# Replacements in a minibinder against phosphodiesterase subunit delta

The surface covered by this 84-residue minibinder comprised two strands, the loop joining them and part of a neighbouring loop on retinal rod rhodopsin-sensitive cGMP 3',5'-cyclic phosphodiesterase subunit delta. All structures and changes in binding were computed, and none was measured.

Target sequence: MSSVEDRAKEILKGFKLNWMNLRDAETGKVLWQGTEDLSVPGVEHEARVPKKILKCKAVSRELNFSSTEQMEKFRLEQKVFFKGQCLEEWFFEFGFVIPNSTNTWQSLIEAAPESQMMPANVLTGNVIIETKFFDDNLLVSTSRVRLFYV

Starting binder: RKKKKEKVVIQRITLNGDDSITIYIEKEEDGNYTFSFYKDGELLPRQRFSPSNLSKALEALEKYAKKKGYTIEKEDNGIVLELR

The two are predicted to dock like this:
């Protein structure tokens, strides 16, 4: 148990989210860019995204990260909460991570129809993205980002 | 579409097990190395690292492969591939 907790701490210590882009998957246009490490646990991060992202059927996410530690199966479980109610859950798998690597991970995010029906003025400030970072079955961290649609 | 660009593949490693994974180890123009993974013909995310980490990256890959039960086939350098 303590050696498992130590492994999670070592992975987290060596992990850095360097930058992230969100693009309209149909046009390729960049909608949002950030260099803040939104994966850091223990704080509620904030992100201000353009309202027009809500009109995209799909968003392409480019996530650049570095890891000093090897991971057997790096993956994310993400939940989208609106005022505490989970609207969506997403699963993304990167796989094997070589120690001391820097990687760009492209994922496609398709929003559920219910999420596409809410206007920005209702959603803004009330949406939390909860991200659980795993190496296989080992929970490494949980982070939270509050979204503002501007 | 961009112009075709040559990459220098310094090593090809094939992992054989229940599935097959081919890894191309490429030296980039900026001096860094990239592992390009293909599983059953599909490209997986590439991983990039500095020259000083090449031997550790190779060691990690081999240990991972053996742990997962793959047999490892290595092919020497000098292969040039065109990017599409």
């Amino acid at each position: 148990m303590s050696s498992v907790e130590d492994r999670a701490k070592e992975i987290l210590k060596g992990f850095k989210l360097n930058w992230m882009n969100l693009r309209d998957a149909e046009t390729g246009k960049v909608l949002w860019q950030g260099t803040e490490d939104l994966s850091v646990p223990g704080v509620e991060h904030e992100a201000r995204v353009p309202k027009k992202i809500l009109k995209c059927k799909a968003v392409s996410r480019e996530l650049n990260f570095s890891s000093t530690e090897q991971m057997e199966k790096f993956r994310l479980e993400q939940k989208v909460f609106f005022k505490g109610q989970c609207l969506e859950e997403w699963f993304f798998e990167f796989g094997f991570v070589i120690p001391n690597s820097t990687n760009t991970w492209q994922s496609l995010i398709e929003a559920a129809p219910e999420s596409q029906m809410m206007p920005a003025n209702v959603l803004t400030g009330n949406v939390i993205i909860e991200t659980k970072f795993f190496d296989d079955n080992l929970l490494v961290s949980t982070s939270r980002v509050r979204l503002f649609y501007v | 579409r961009k112009k075709k660009k040559e990459k220098v593949v310094i090593q090809r490693i094939t992992l054989n097990g229940d599935d097959s994974i081919t890894i191309y180890i490429e030296k980039e123009e900026d001096g860094n190395y990239t592992f390009s993974f293909y599983k059953d013909g599909e490209l997986l995310p590439r991983q990039r690292f500095s020259p000083s980490n090449l031997s550790k990256a190779l060691e990690a890959l081999e240990k991972y492969a053996k742990k997962k039960g793959y047999t490892i086939e290595k092919e020497d350098n000098g292969i040039v591939l065109e990017l599409r």

Each mutant was built on and compared with the template, the best design so far. Residues belong to the binder unless marked as the target's.

## Gln47 to Ala, Phe49 to Ala, Lys67 to Ile

Gln47 and Phe49 lay in strand 4 and Lys67 in the helix. Their contacts were unknown because the starting binder had no reliable pose. The prediction for this mutant was that binding went down. Its placement was also uncertain, leaving the loss unexplained.

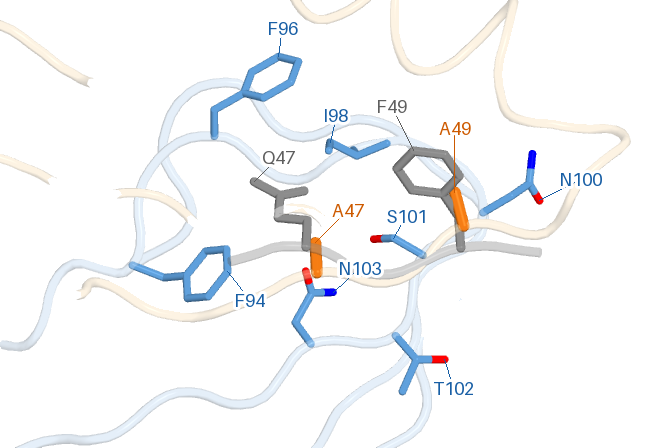
Gln47 to Ala and Phe49 to Ala near target Phe96, Ile98 and Asn103, with old side chains gray, new ones orange and target residues blue. These views use one predicted model apiece and draw its polar contacts as dashes; the text follows the consensus of the predictions, so the two can differ.

## Ala57 to Glu, Ala60 to Ile, Lys67 to Ala

These helix residues had no assignable partners. With the replacements in place, predicted binding was weaker than the template's, and no dependable pose emerged.

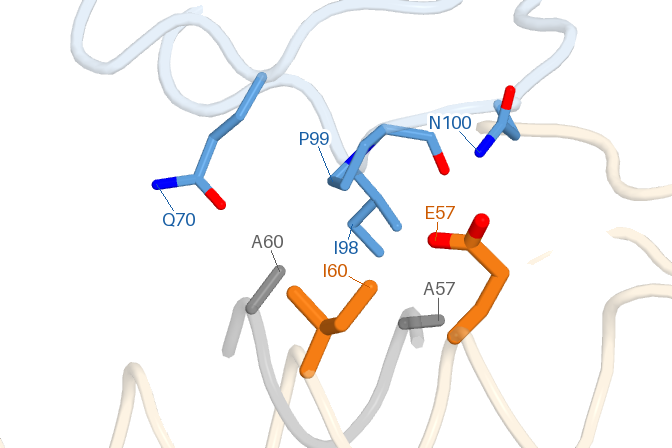
Ala60 to Ile and Ala57 to Glu near target Gln70, Ile98 and Pro99.

## Gln47 to Phe

An aromatic ring replaced the strand 4 amide, whose contacts were undefined. The mutant was expected to bind less avidly than the template. Added hydrophobic surface here did not settle the pose.

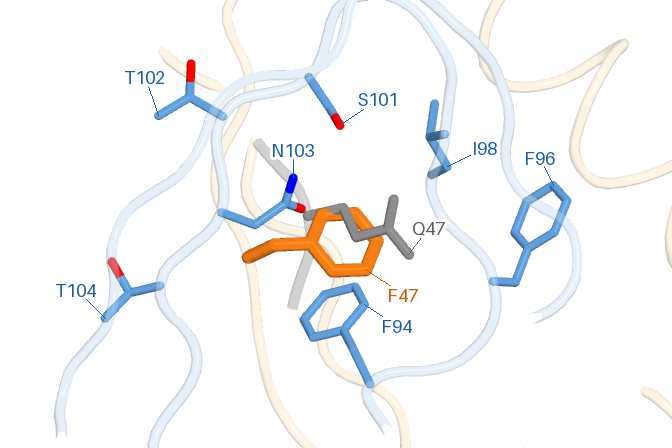
Gln47 to Phe near target Phe94, Phe96 and Ile98.

## Gln47 to Ile, Arg48 to Pro

Neither strand 4 neighbour had known contacts. Predicted affinity turned out lower, again without a trustworthy pose. Proline lacks a backbone NH and may have disturbed the strand, but it was not tested alone.

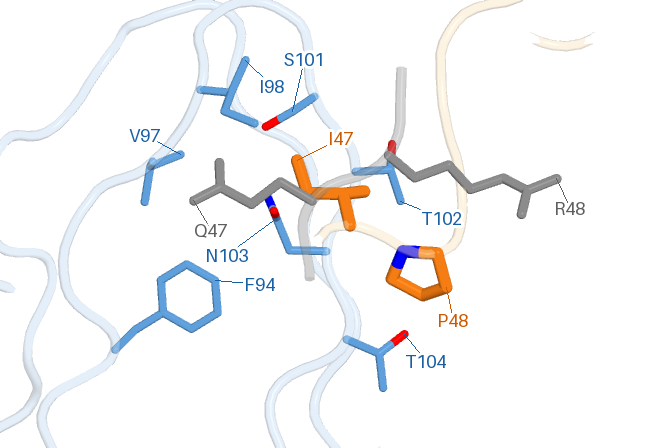
Gln47 to Ile and Arg48 to Pro near target Ile98, Thr102 and Asn103.

## Gln47 to Tyr, Leu61 to Phe, Lys68 to Met

One strand residue and two helix residues, all without established partners, were replaced. Computationally, the mutant bound unfavorably compared with the template. No contacts could be assigned to explain why.

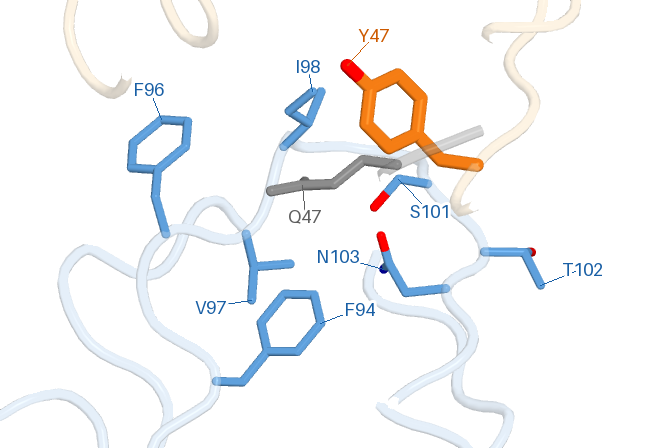
Gln47 to Tyr near target Phe94, Phe96 and Ile98.

## Gln47 to Arg, Lys67 to Ile

Strand 4 gained a positive charge and the helix lost one, at positions with unresolved contacts. The computed result was a loss of binding relative to the template, and the pose stayed uncertain.

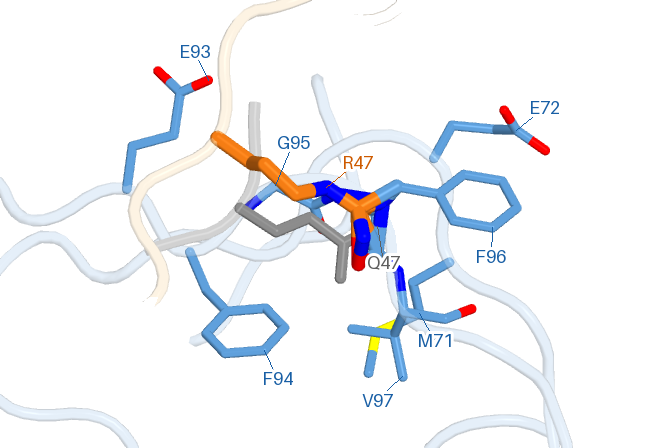
Gln47 to Arg near target Glu72, Phe94 and Phe96, with the old binder superposed on the new pose.

## Tyr64 to Trp

Tyr64, in the helix, likewise had no defined partners. The prediction here was that binding went up. A credible pose appeared, with Trp64 resting against target Glu72 and Phe96. The broader indole ring probably covered this patch more fully than tyrosine could. This mutant became the template.

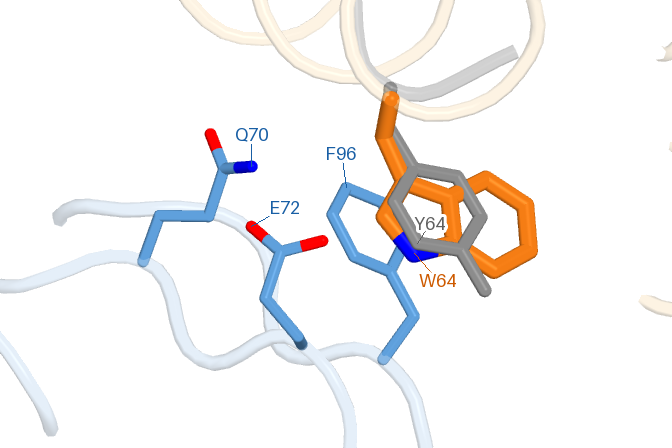
Tyr64 to Trp near target Gln70, Glu72 and Phe96.

## Asn53 to Ser, Ala57 to Phe

In the helix, Asn53 hydrogen-bonded to the backbone of target Pro99, and Ala57 grazed target Ile98. With both replaced, predicted binding was far weaker and the pose became unreliable. Serine may have been too short for the bond, or phenylalanine too bulky for the space.

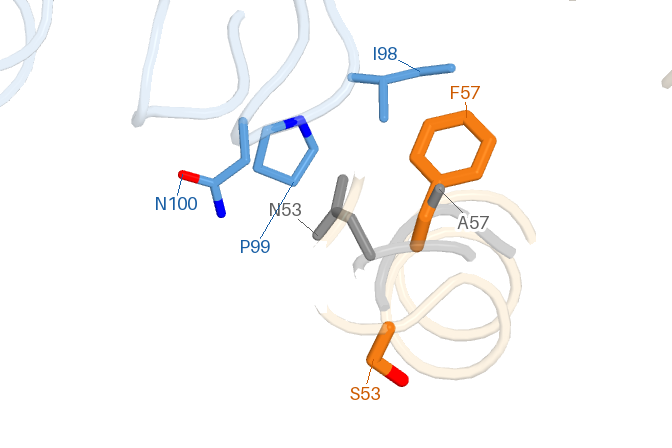
Ala57 to Phe and Asn53 to Ser near target Ile98, Pro99 and Asn100, with the mutant superposed on the template's pose.

## Lys27 to Glu, Arg46 to Thr, Trp64 to Phe

Lys27, in strand 2, made no lasting contact, Arg46 in strand 4 brushed target Asn103, and Trp64 lay against target Glu72 and Phe96. The mutant was expected to bind far less avidly, and it had no dependable pose. Losing the indole was the likeliest cause, given the earlier tyrosine comparison, though it was not isolated here.

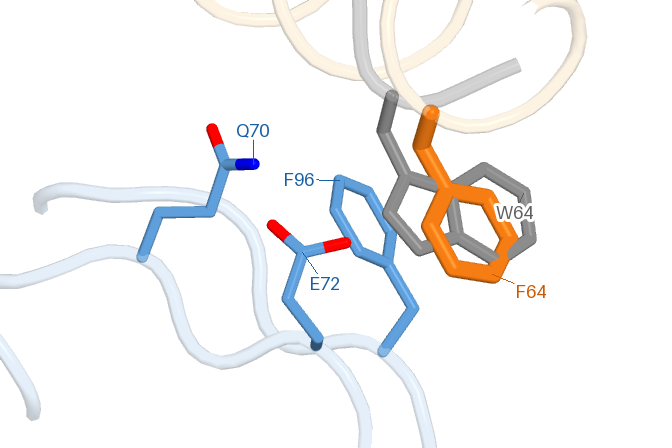
Trp64 to Phe near target Gln70, Glu72 and Phe96.

## Phe37 to Arg, Gln47 to Arg, Asn53 to Ala

Phe37, in strand 3, lightly touched target Ile98. Gln47 packed against target Phe94, Ile98 and Asn103 and hydrogen-bonded to the backbone of target Phe96 and Ile98. Asn53 bonded to the backbone of target Pro99.

Predicted affinity turned out much lower, and no clear pose remained. Placing two charges beside a hydrophobic patch while removing hydrogen-bonding amides plausibly explained this, but the individual effects were inseparable.

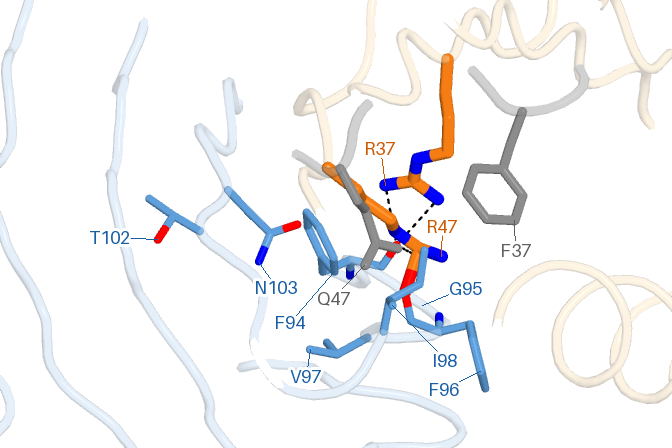
Gln47 to Arg and Phe37 to Arg near target Phe94, Phe96 and Ile98.

## Arg46 to Thr

Arg46 made only glancing contact with target Asn103. Computationally, the mutant bound comparably to the template, which was retained. Threonine kept that faint contact, suggesting that arginine's length and charge contributed little.

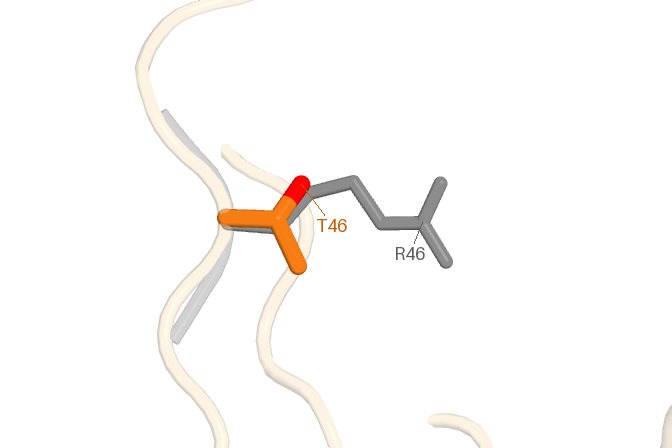
Arg46 to Thr, with no target residue near enough to draw.

## Phe35 to Leu

Phe35, in strand 3, packed against target Ile98. The computed result was a loss of binding relative to the template, with an uncertain pose. Leucine preserved hydrophobicity, so the ring's size or flat shape probably mattered.

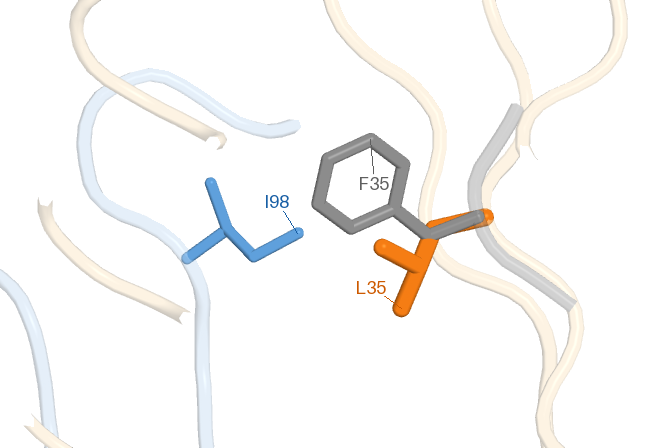
Phe35 to Leu beside target Ile98.

## Asn53 to Gln, Ala60 to Ser

Both helix residues met target Pro99, Asn53 through a backbone hydrogen bond and Ala60 through packing. The prediction was that binding went down, and the pose was no longer secure. A hydroxyl may have suited the proline ring poorly, or the longer amide may have missed its partner.

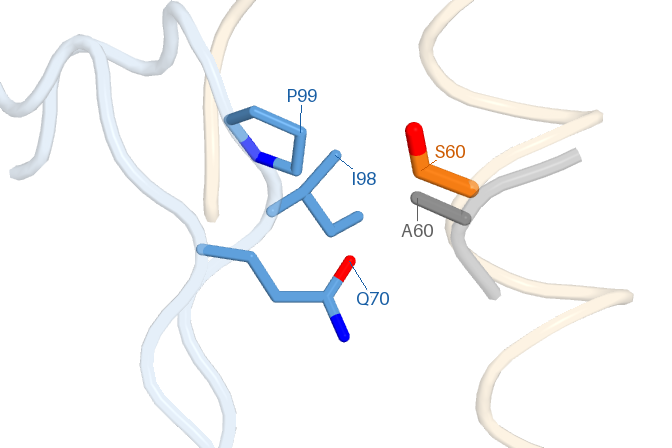
Ala60 to Ser near target Gln70, Ile98 and Pro99.

## Phe35 to Val, Ala60 to Gly

Phe35 sat against target Ile98 and Ala60 against target Pro99. With both shortened, predicted binding was far weaker than the template's, with no reliable pose. Both replacements presumably removed nonpolar packing, and glycine may also have loosened the helix.

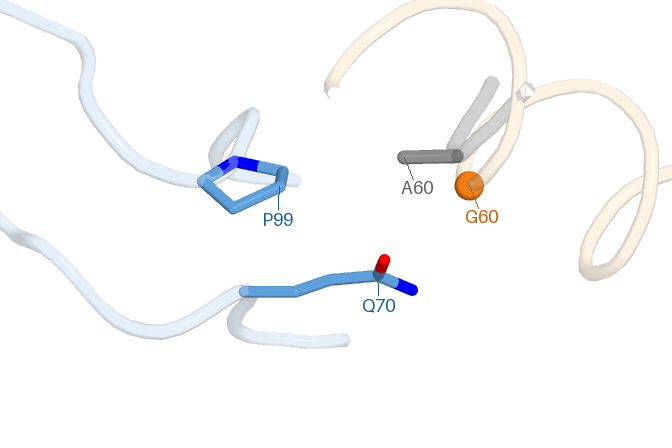
Ala60 to Gly near target Gln70 and Pro99, with the mutant superposed on the template's pose.

## Thr34 to Val, Pro45 to Asn, Val80 to Ile

Pro45, in strand 4, packed against target Phe94. Thr34 in strand 3 and Val80 in a loop had no persistent target contact. The mutant was expected to bind far more avidly, and it became the template.

Asn45 kept the packing and added a hydrogen bond to the backbone of target Phe94, while Val34 and Ile80 still made no steady contact. Unlike proline, asparagine can donate hydrogen bonds, which may have helped, but the other replacements could have contributed through the fold.

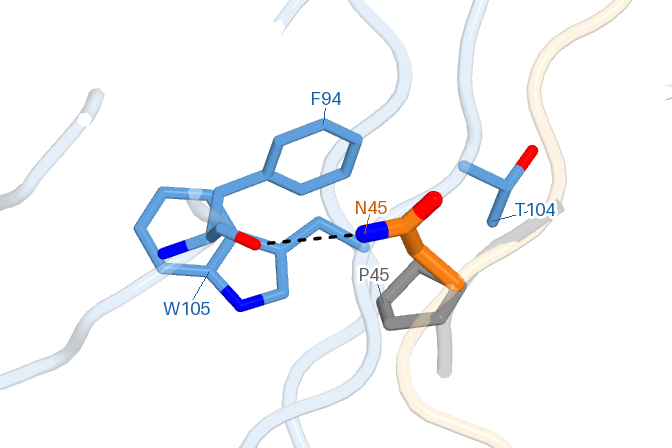
Pro45 to Asn near target Phe94, Thr104 and Trp105.

## Ser36 to Ala, Phe49 to Met

Ser36, in strand 3, had no steady partner, and Phe49 lay against target Ile98. Predicted affinity turned out higher, and both replacements were carried forward. Met49 still met target Ile98, and Ala36 gained no contact. Flexible methionine may have fitted the branched side chain better, although the contacts did not show which replacement helped.

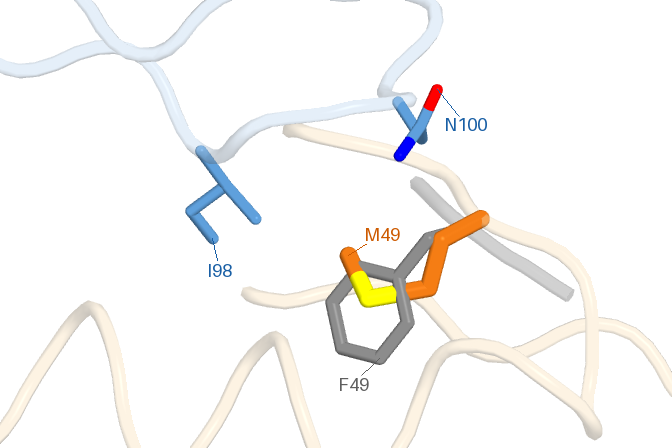
Phe49 to Met near target Ile98 and Asn100.

## Arg48 to Glu, Gly78 to Ser

Arg48 formed a backbone-to-backbone hydrogen bond with target Thr102, while Gly78, in a loop, had no lasting contact. Computationally, the mutant bound comparably to the template and was not adopted. Glu48 kept the bond and Ser78 gained nothing. The charge reversal was probably tolerated because the bond used only main-chain atoms.

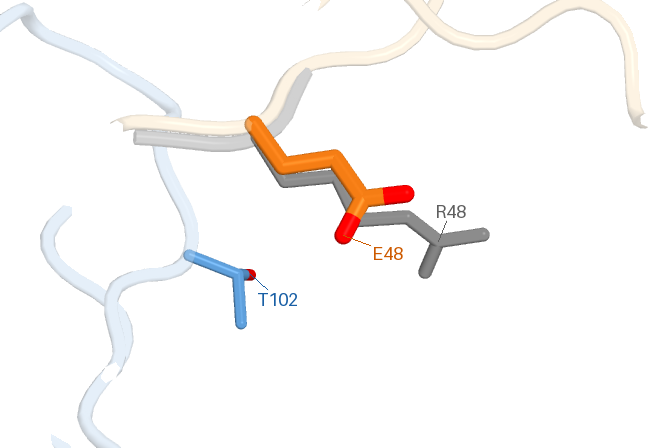
Arg48 to Glu beside target Thr102.

## Ile10 to Val, Asn53 to Glu

Ile10, in strand 1, had no steady target contact, and Asn53 bonded to the backbone of target Pro99. The computed binding result was parity with the template, which stayed unchanged. Val10 gained no contact. Glu53 instead hydrogen-bonded to and packed against target Asn100, and Lys56 newly met target Pro99. These contacts may have offset the lost bond.

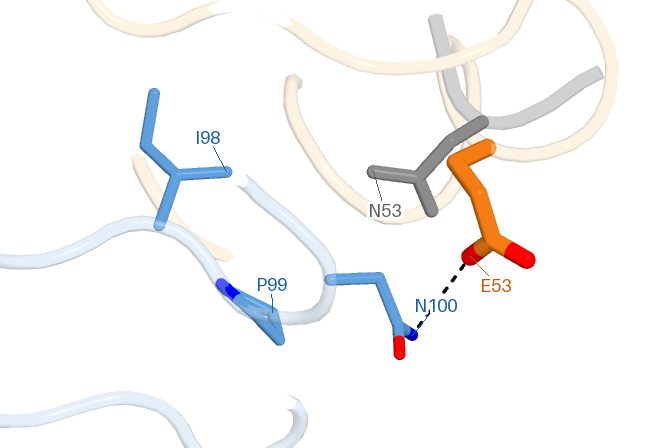
Asn53 to Glu near target Ile98, Pro99 and Asn100.

## The final design and what the target wants

The best design carried Thr34 to Val, Ser36 to Ala, Pro45 to Asn, Phe49 to Met, Tyr64 to Trp and Val80 to Ile. It had a confidently modelled interface and far better predicted binding than the start.

Final binder: RKKKKEKVVIQRITLNGDDSITIYIEKEEDGNYVFAFYKDGELLNRQRMSPSNLSKALEALEKWAKKKGYTIEKEDNGIILELR

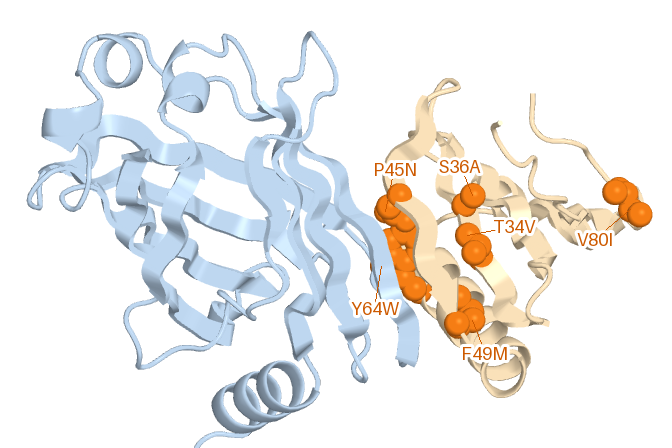
The final complex, with the target pale blue, the binder pale orange and side chains that differ from the start as orange spheres.

The predictions favored hydrophobic cover for target Phe96 and Ile98. Trp64, Leu61 and Phe37 lay against the former, while Phe35, Phe37 and Met49 surrounded the latter. Single replacements supported tryptophan over tyrosine at 64 and phenylalanine over leucine at 35. Small, nonpolar Ala60 met target Pro99.

Polar groups were favored where they could reach the target's backbone. Gln47 bonded to target Phe96 and Ile98, Asn53 to target Pro99, the main chain of residue 48 to target Thr102, and Trp64 to target Glu72. Asn45 packed against target Phe94, although its hydrogen bond was not evident in the final model. Threonine at 46 and glutamate at 48 or 53 were tolerated.

The predictions argued against smaller side chains at 35 and 64. Less certainly, since these came in combinations, they disfavored arginine at 37 or 47, bulk at 57, serine or glycine at 60, and proline at 48.